Scientist: The target is a PIN domain-containing protein from Moraxellaceae.

Target sequence: MYLLDTHIVIWLAQEPQKLNERLKALLLNKSIKVYFSTVNLWEVAIKKALGKADFDIDVKLLYQHLIENWYVQLPVLSRHCLLVQNLPLYHKDPFDKLIIAQTMSENFTLITKDTIIPQYPNLKLF

Starting nanobody, numbered sequentially along its chain: QVQLVESGGGLVQAGGSLRLSCAVSGRTFRRFVIGWFRQAPGKEREFVAGITPVGSRTYVADSAKGRFTISRDNAKNSVYLQMDSLKPEDTALYYCAALLGLLSGAKWSVSEMDYWGQGTQVTVSS

Structure prediction before any mutation:
């Protein structure tokens, strides 16, 4: 089971041509469950509210399209938040920390373009 | 497998109308941004019209604006191009193409599309 990071969600919404062939093959496989996090929606909403350049994303439409396109919502649970305190201090971005904690807690594989993510002991990367 | 099959081409008088259909196989139809492209003899393939997965946004090239309308029917896994007020310059092989995505902020370029149909010929006589 796979979890999208926010950059991949933004690519799906705005720049789908940036998806590589390996990722496209994964997303087209109907036997594979691909999750998005409520944290993805929250991060996009905050970035849009702050007027970050190059965003033309309606977050309500983004949520609707994710559900209608067979992506599964992963809500934030207390166990996800609690796991954050046990993570190494590699990242300062709270969105990344919580997504990493969710990935580890659910034993998912994280789909990310971030090549700087430290190797966490129990973090699976696509 | 993803397969796209175009239909509805033919010979029509200038000022006439045609409706092209693109049937898309598979359960992943809703995950596709769908576009129509055309290639006139001796010319490069060019964008004509595109539609987002849910159909919330449409895009039409300047050369076809006001004359062509794109729509999708998710129940029939089909996309339609209604072509009105046809001109001899519209004579081309028309292709349906698909790109995996959610919302279209995509560049509508030939190199960015993942899957292509075989094309349907439209000929507009004077």

All structures and binding changes here are computed predictions, not measurements.

Is F32→W + L103→F in the binder deleterious to binding?

Colleague: Yes, it is predicted to be deleterious. In the starting design, F32 in CDR1 rests on target L28, and L103 in CDR3 on target A13 and H65. With both enlarged, no reliable complex emerges. Crowding is plausible, but this pair alone cannot show which substitution is responsible. The start remains the incumbent.

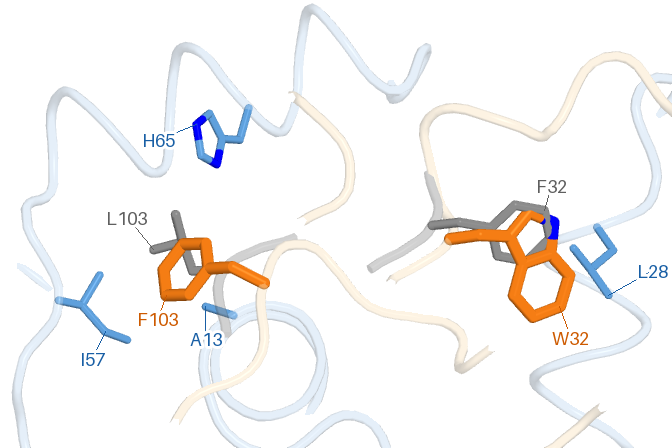
Binder F32→W + L103→F near target A13, L28, I57 and H65, with old side chains gray, new ones orange and target residues blue. The close-ups each come from a single predicted structure, whose polar contacts are dashed; the text counts only contacts that most of the models share.

Scientist: Tell me what D114→S does to affinity.

Colleague: It leaves predicted affinity about the same. D114 in CDR3 forms a salt bridge with target K24 but also sits near the target's negative E21. Serine gives up both attraction and repulsion and only grazes K24, so the effects may cancel. D114 stays.

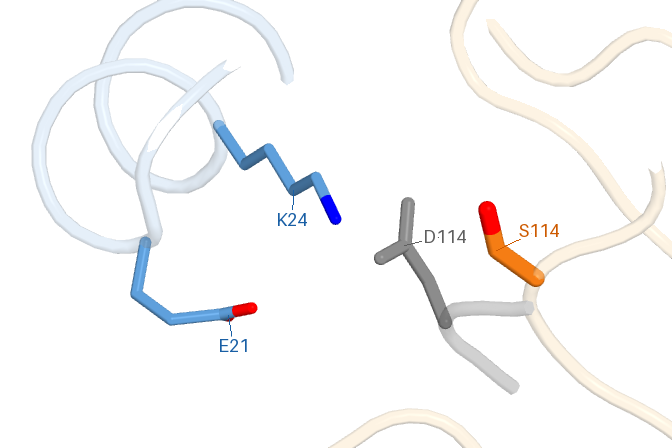
Binder D114→S beside target E21 and K24.

Scientist: Rank R57→S against the incumbent: which binds more strongly?

Colleague: Neither; they look equivalent in the predictions. In this pose, neither arginine nor serine at this CDR2 position makes lasting contact with the target, so there is probably little to lose. R57 stays.

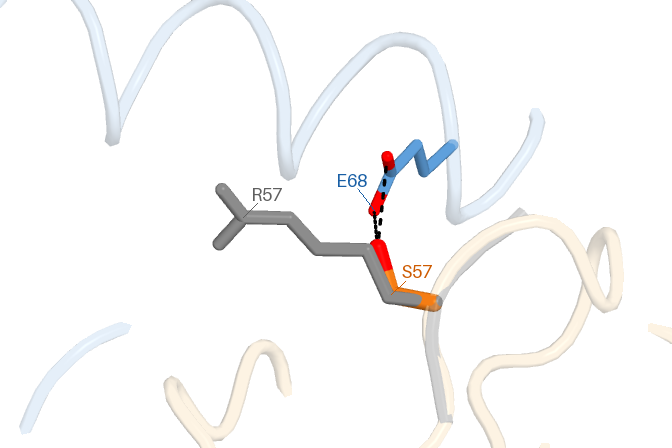
Binder R57→S near target E68, with the old binder overlaid on the new pose.

Scientist: True or false: L103→F alone would favor binding.

Colleague: False; modelled binding is essentially unaffected, and leucine stays. The ring lies against the same target residues, A13 and H65. This suggests that the earlier pair suffers from tryptophan at binder position 32, alone or in combination.

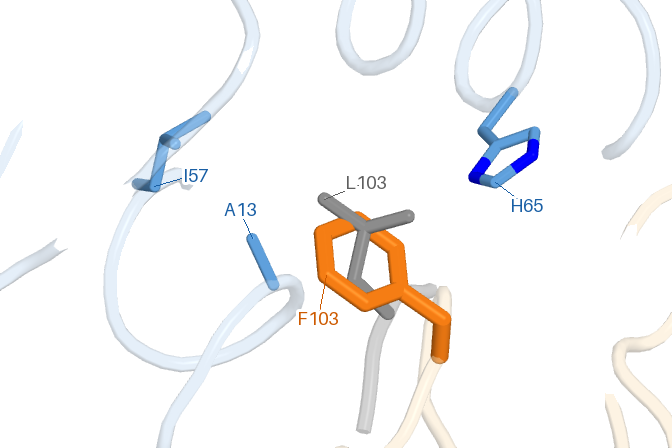
Binder L103→F beside target A13, I57 and H65.

Scientist: Is R31→Y deleterious?

Colleague: Yes, predicted binding is weaker. R31 in CDR1 hydrogen-bonds to the target backbone at L27, N69 and W70 and leans on N69 and Y71. With tyrosine, the binder has no dependable placement. Perhaps a rigid ring cannot fit where the flexible arginine does. The incumbent holds.

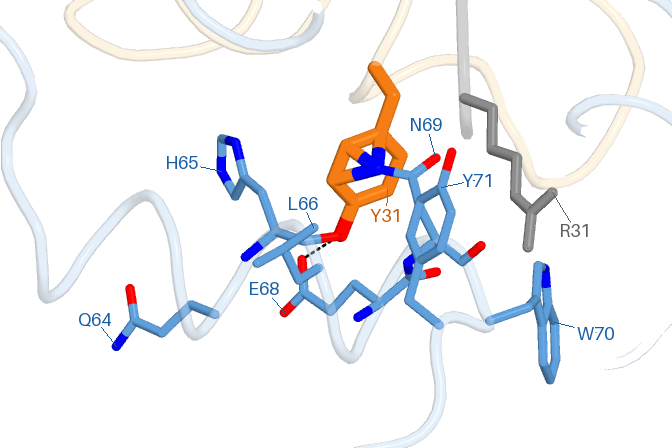
Binder R31→Y near target H65, E68, N69, W70 and Y71.

Scientist: What does L102→F + K107→F do to affinity?

Colleague: It lowers predicted affinity, and neither CDR3 substitution is kept. Binder L102 nestles among target L12, H65, L66, N69 and Y71, with a hydrogen bond between its backbone and that of L12. Binder K107 has no persistent contact. The variant yields no trustworthy complex. A ring may overfill the leucine's largely hydrophobic site, though an effect of replacing the lysine cannot be excluded.

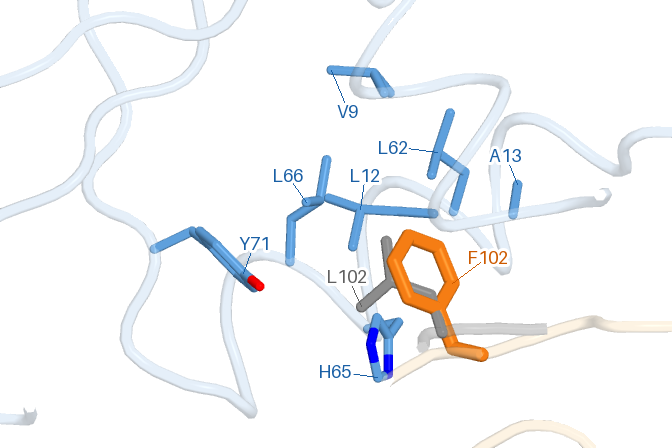
Binder L102→F among target V9, L12, A13, L62, H65, L66 and Y71.

Scientist: Which binds more strongly, R31→A or the incumbent?

Colleague: Neither stands out in computed binding. Alanine retains the hydrogen bond from its own backbone to target N69 and loses the side-chain contacts. Arginine's network therefore seems dispensable in this design, and tyrosine's problem is more likely its shape than the missing bonds. R31 is retained.

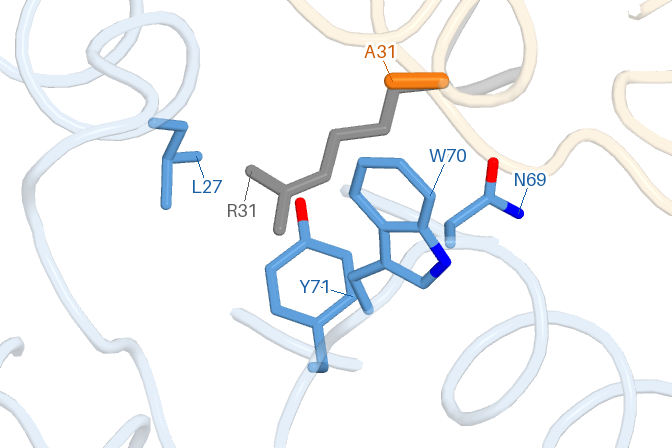
Binder R31→A beside target L27, N69, W70 and Y71.

Scientist: True or false: V54→K + L100→I would favor binding.

Colleague: True, by prediction, and this design becomes the incumbent. In CDR2, V54 rests on target H65 and E68; lysine hydrogen-bonds to the backbone of target I67 and lies along E68 and W70, where the acidic neighbor may suit its charge. In CDR3, isoleucine keeps leucine's contacts with target L27 and L28 and adds K24. Elsewhere, binder R30 gains hydrogen bonds to target K30 and W70, and binder T52 gains one to target E68. Neither substitution can be credited alone.

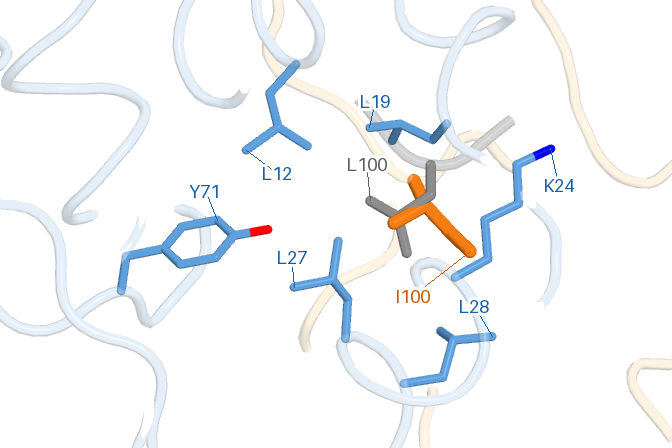
Binder L100→I near target L19, K24, L27 and L28.

Scientist: Is K54→Y deleterious to binding?

Colleague: Yes, in the model it is. Tyrosine lies on target H65 and E68, giving up the hydrogen bond to I67 and the contact with W70. The binder shifts, and its R30 loses both new hydrogen bonds, although others form, including one from binder S56 to target H65. The site seems to prefer a long, flexible, positive side chain. K54 stays.

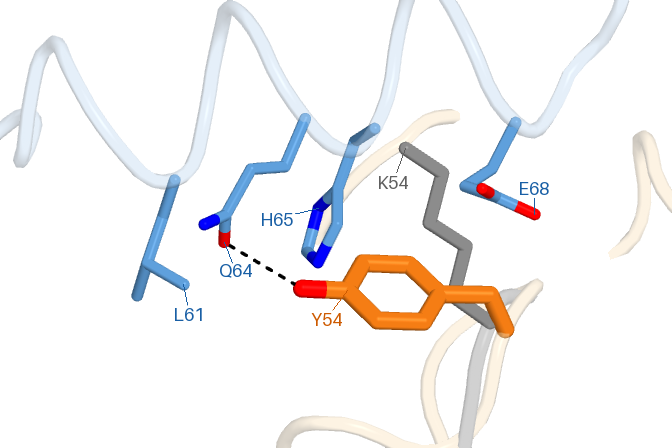
Binder K54→Y near target L61, Q64, H65 and E68, with the old binder overlaid on the new pose.

Scientist: Tell me what R57→W does to affinity.

Colleague: It raises predicted affinity and is carried forward. In the incumbent, R57 now touches target Q64 and hydrogen-bonds to it. Tryptophan trades that bond for broader coverage of the target helix, across Q64, H65 and E68. The backbones of binder G55 and S56 also gain hydrogen bonds to target E68. Together these plausibly outweigh the losses, which include a bond from binder Y59 to target H65.

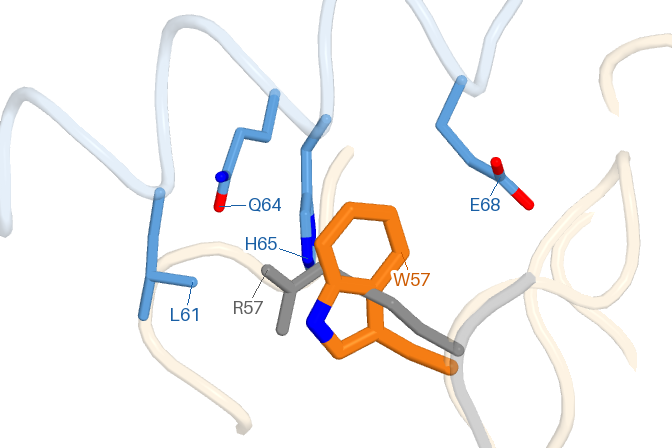
Binder R57→W beside target L61, Q64, H65 and E68.

Scientist: Rank W57→I against the incumbent.

Colleague: They are predicted to bind about equally. Isoleucine loses target Q64 but still covers H65 and E68, and binder Y59 regains its hydrogen bond to H65. A sizeable nonpolar side chain may be enough here, with or without a ring. W57 stays.

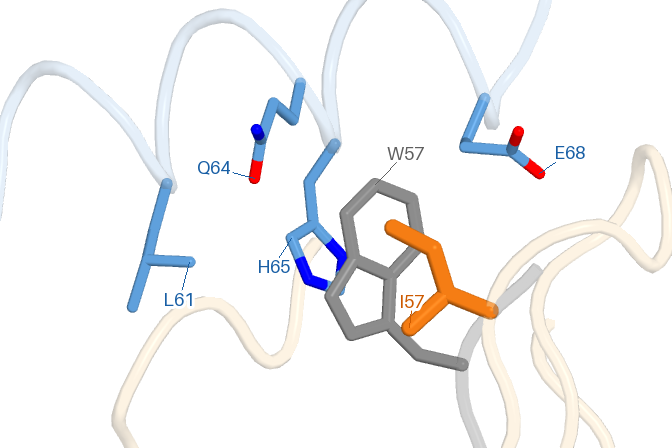
Binder W57→I beside target L61, Q64, H65 and E68.

Scientist: True or false: P53→M would favor binding.

Colleague: True; modelled binding improves, giving a new incumbent. P53 in CDR2 sits against target E68 and N69. Methionine contacts N69 and W70, and its backbone hydrogen-bonds to N69, perhaps because it has the amide hydrogen that proline lacks. CDR1 also adjusts: binder R27 and T28 gain backbone hydrogen bonds to target K30, while binder R30 and R31 each lose a bond. The benefit may therefore extend beyond one residue.

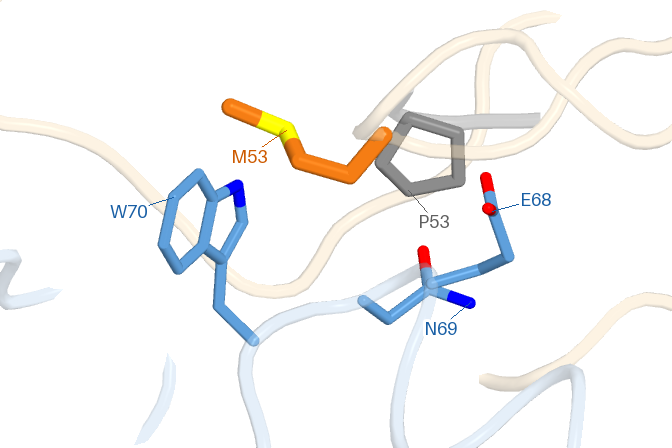
Binder P53→M beside target E68, N69 and W70.

Scientist: Is S111→D deleterious?

Colleague: No, it is predicted to be neutral. Neither residue at this CDR3 position engages the target consistently in this design, so the added charge presumably has nothing close to attract or repel. Serine is kept.

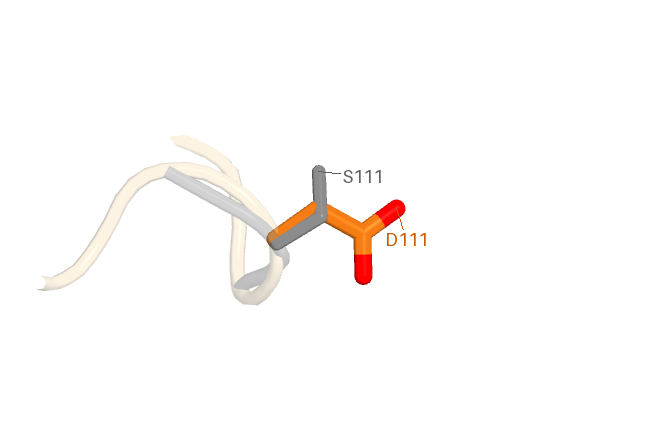
Binder S111→D, with no target residue near enough to be drawn.

Scientist: What does M53→Y do to affinity?

Colleague: It lowers computed affinity sharply. Tyrosine still touches target N69 and W70, but the backbone hydrogen bond to N69 disappears, as does the one from binder R27 to target K30. A bulky ring may strain the loop, but the contacts do not explain so large a drop. M53 stays.

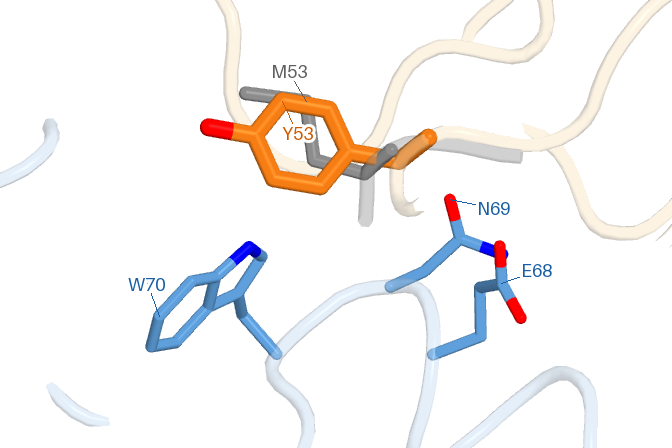
Binder M53→Y beside target E68, N69 and W70.

Scientist: Rank M53→P + L103→V + S104→I + D114→H against the incumbent: which binds more strongly?

Colleague: The variant is predicted to be stronger, and all four substitutions are kept. Proline returns to its contacts with target E68 and N69. In CDR3, L103 only brushes target H65, while S104 makes a backbone hydrogen bond to it. Afterward, V103 supplies such a bond, and I104 lies against target L61, L62 and H65, a patch whose leucines suit a nonpolar partner.

H114 gives up the salt bridge to target K24 but still touches it, and adds contact with target P16 and a hydrogen bond to its backbone. Binder T28 settles against target L28, N29 and K30, while the backbone bonds from binder R27 and T28 to K30 are lost. The new hydrophobic coverage is a plausible source of the gain, but no substitution is isolated, so this does not show that proline beats methionine.

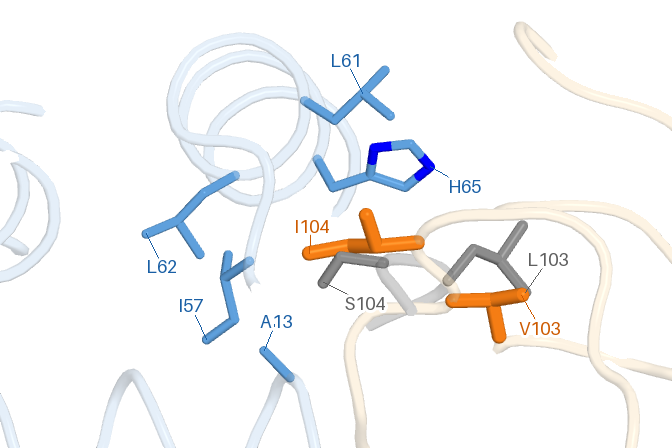
Binder L103→V + S104→I near target A13, I57, L61, L62 and H65.

Scientist: True or false: L99→F would favor binding.

Colleague: False; expected binding is about the same. Both side chains at this CDR3 position rest on target P16, and the larger one finds no further partner, which may be why it adds nothing. L99 remains.

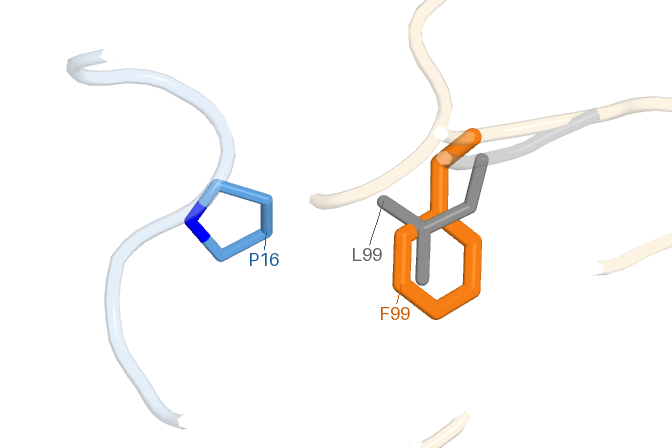
Binder L99→F beside target P16.

Scientist: Is T28→L + K54→R deleterious?

Colleague: No, the pair is neutral in the predictions. In CDR1, leucine keeps threonine's contact with target L28 but loses N29 and K30. Arginine preserves lysine's hydrogen bonds to target I67 and E68 and its contacts with E68 and W70, and also leans on I67. It looks like a reasonable stand-in, though opposing effects could be hidden within the pair. The incumbent holds.

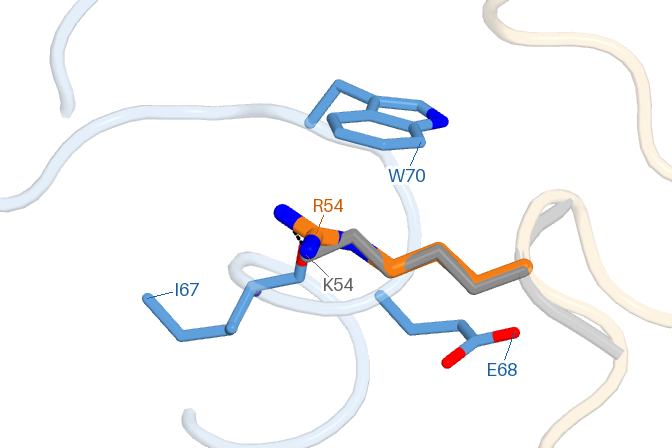
Binder K54→R beside target I67, E68 and W70.

Scientist: Tell me what V103→I does to affinity.

Colleague: It leaves modelled affinity essentially unchanged. Valine's backbone hydrogen bond to target H65 gives way to a glancing contact, suggesting that this bond contributes little by itself. V103 stays.

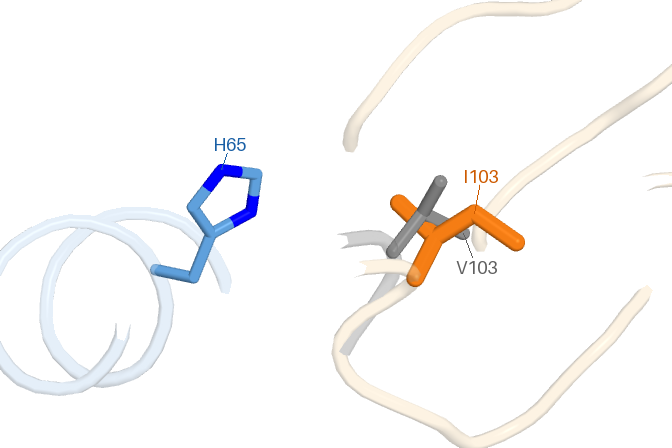
Binder V103→I beside target H65.

Scientist: Which design is best overall?

Colleague: The one carrying V54→K + R57→W + L100→I + L103→V + S104→I + D114→H, with position 53 back at proline. It is predicted to bind far better than the start, and its interface is modelled with confidence.

Final sequence: QVQLVESGGGLVQAGGSLRLSCAVSGRTFRRFVIGWFRQAPGKEREFVAGITPKGSWTYVADSAKGRFTISRDNAKNSVYLQMDSLKPEDTALYYCAALIGLVIGAKWSVSEMHYWGQGTQVTVSS

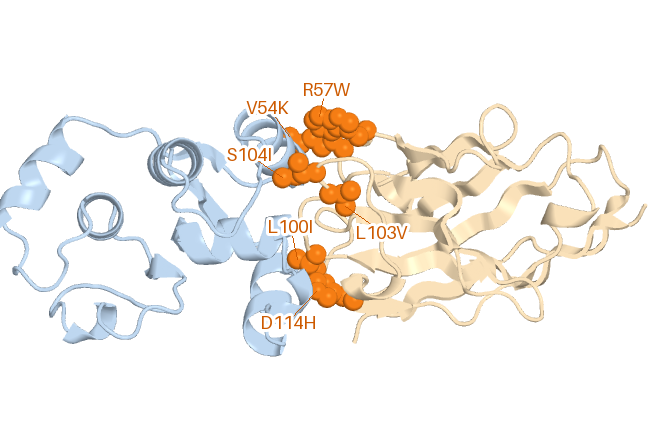
The whole final complex, with the target pale blue, the binder pale orange and side chains that differ from the start as orange spheres.

Scientist: What does this target want from a binder?

Colleague: The predictions favor aliphatic side chains in CDR3 against the target's nonpolar patches: binder I100 on target L19, L27 and L28, binder L102 among target L12, A13 and L66, and binder I104 on target L61 and L62. In CDR2, they favor a loop that surrounds target E68 with hydrogen bonds, a long positive side chain at 54 reaching the backbone of target I67, and tryptophan or isoleucine at 57 over target H65. In CDR1, binder T28 and F32 cover target L28, and binder R31 bonds to the target backbone, although alanine does about as well in the starting design. A salt bridge to target K24 appears optional.

They disfavor tyrosine at binder positions 31, 54 and especially 53. Tryptophan at 32 and phenylalanine at 102 also look risky, though each appears only in a pair. Extra bulk at 99 or 103, or a negative charge at 111, brings no predicted gain.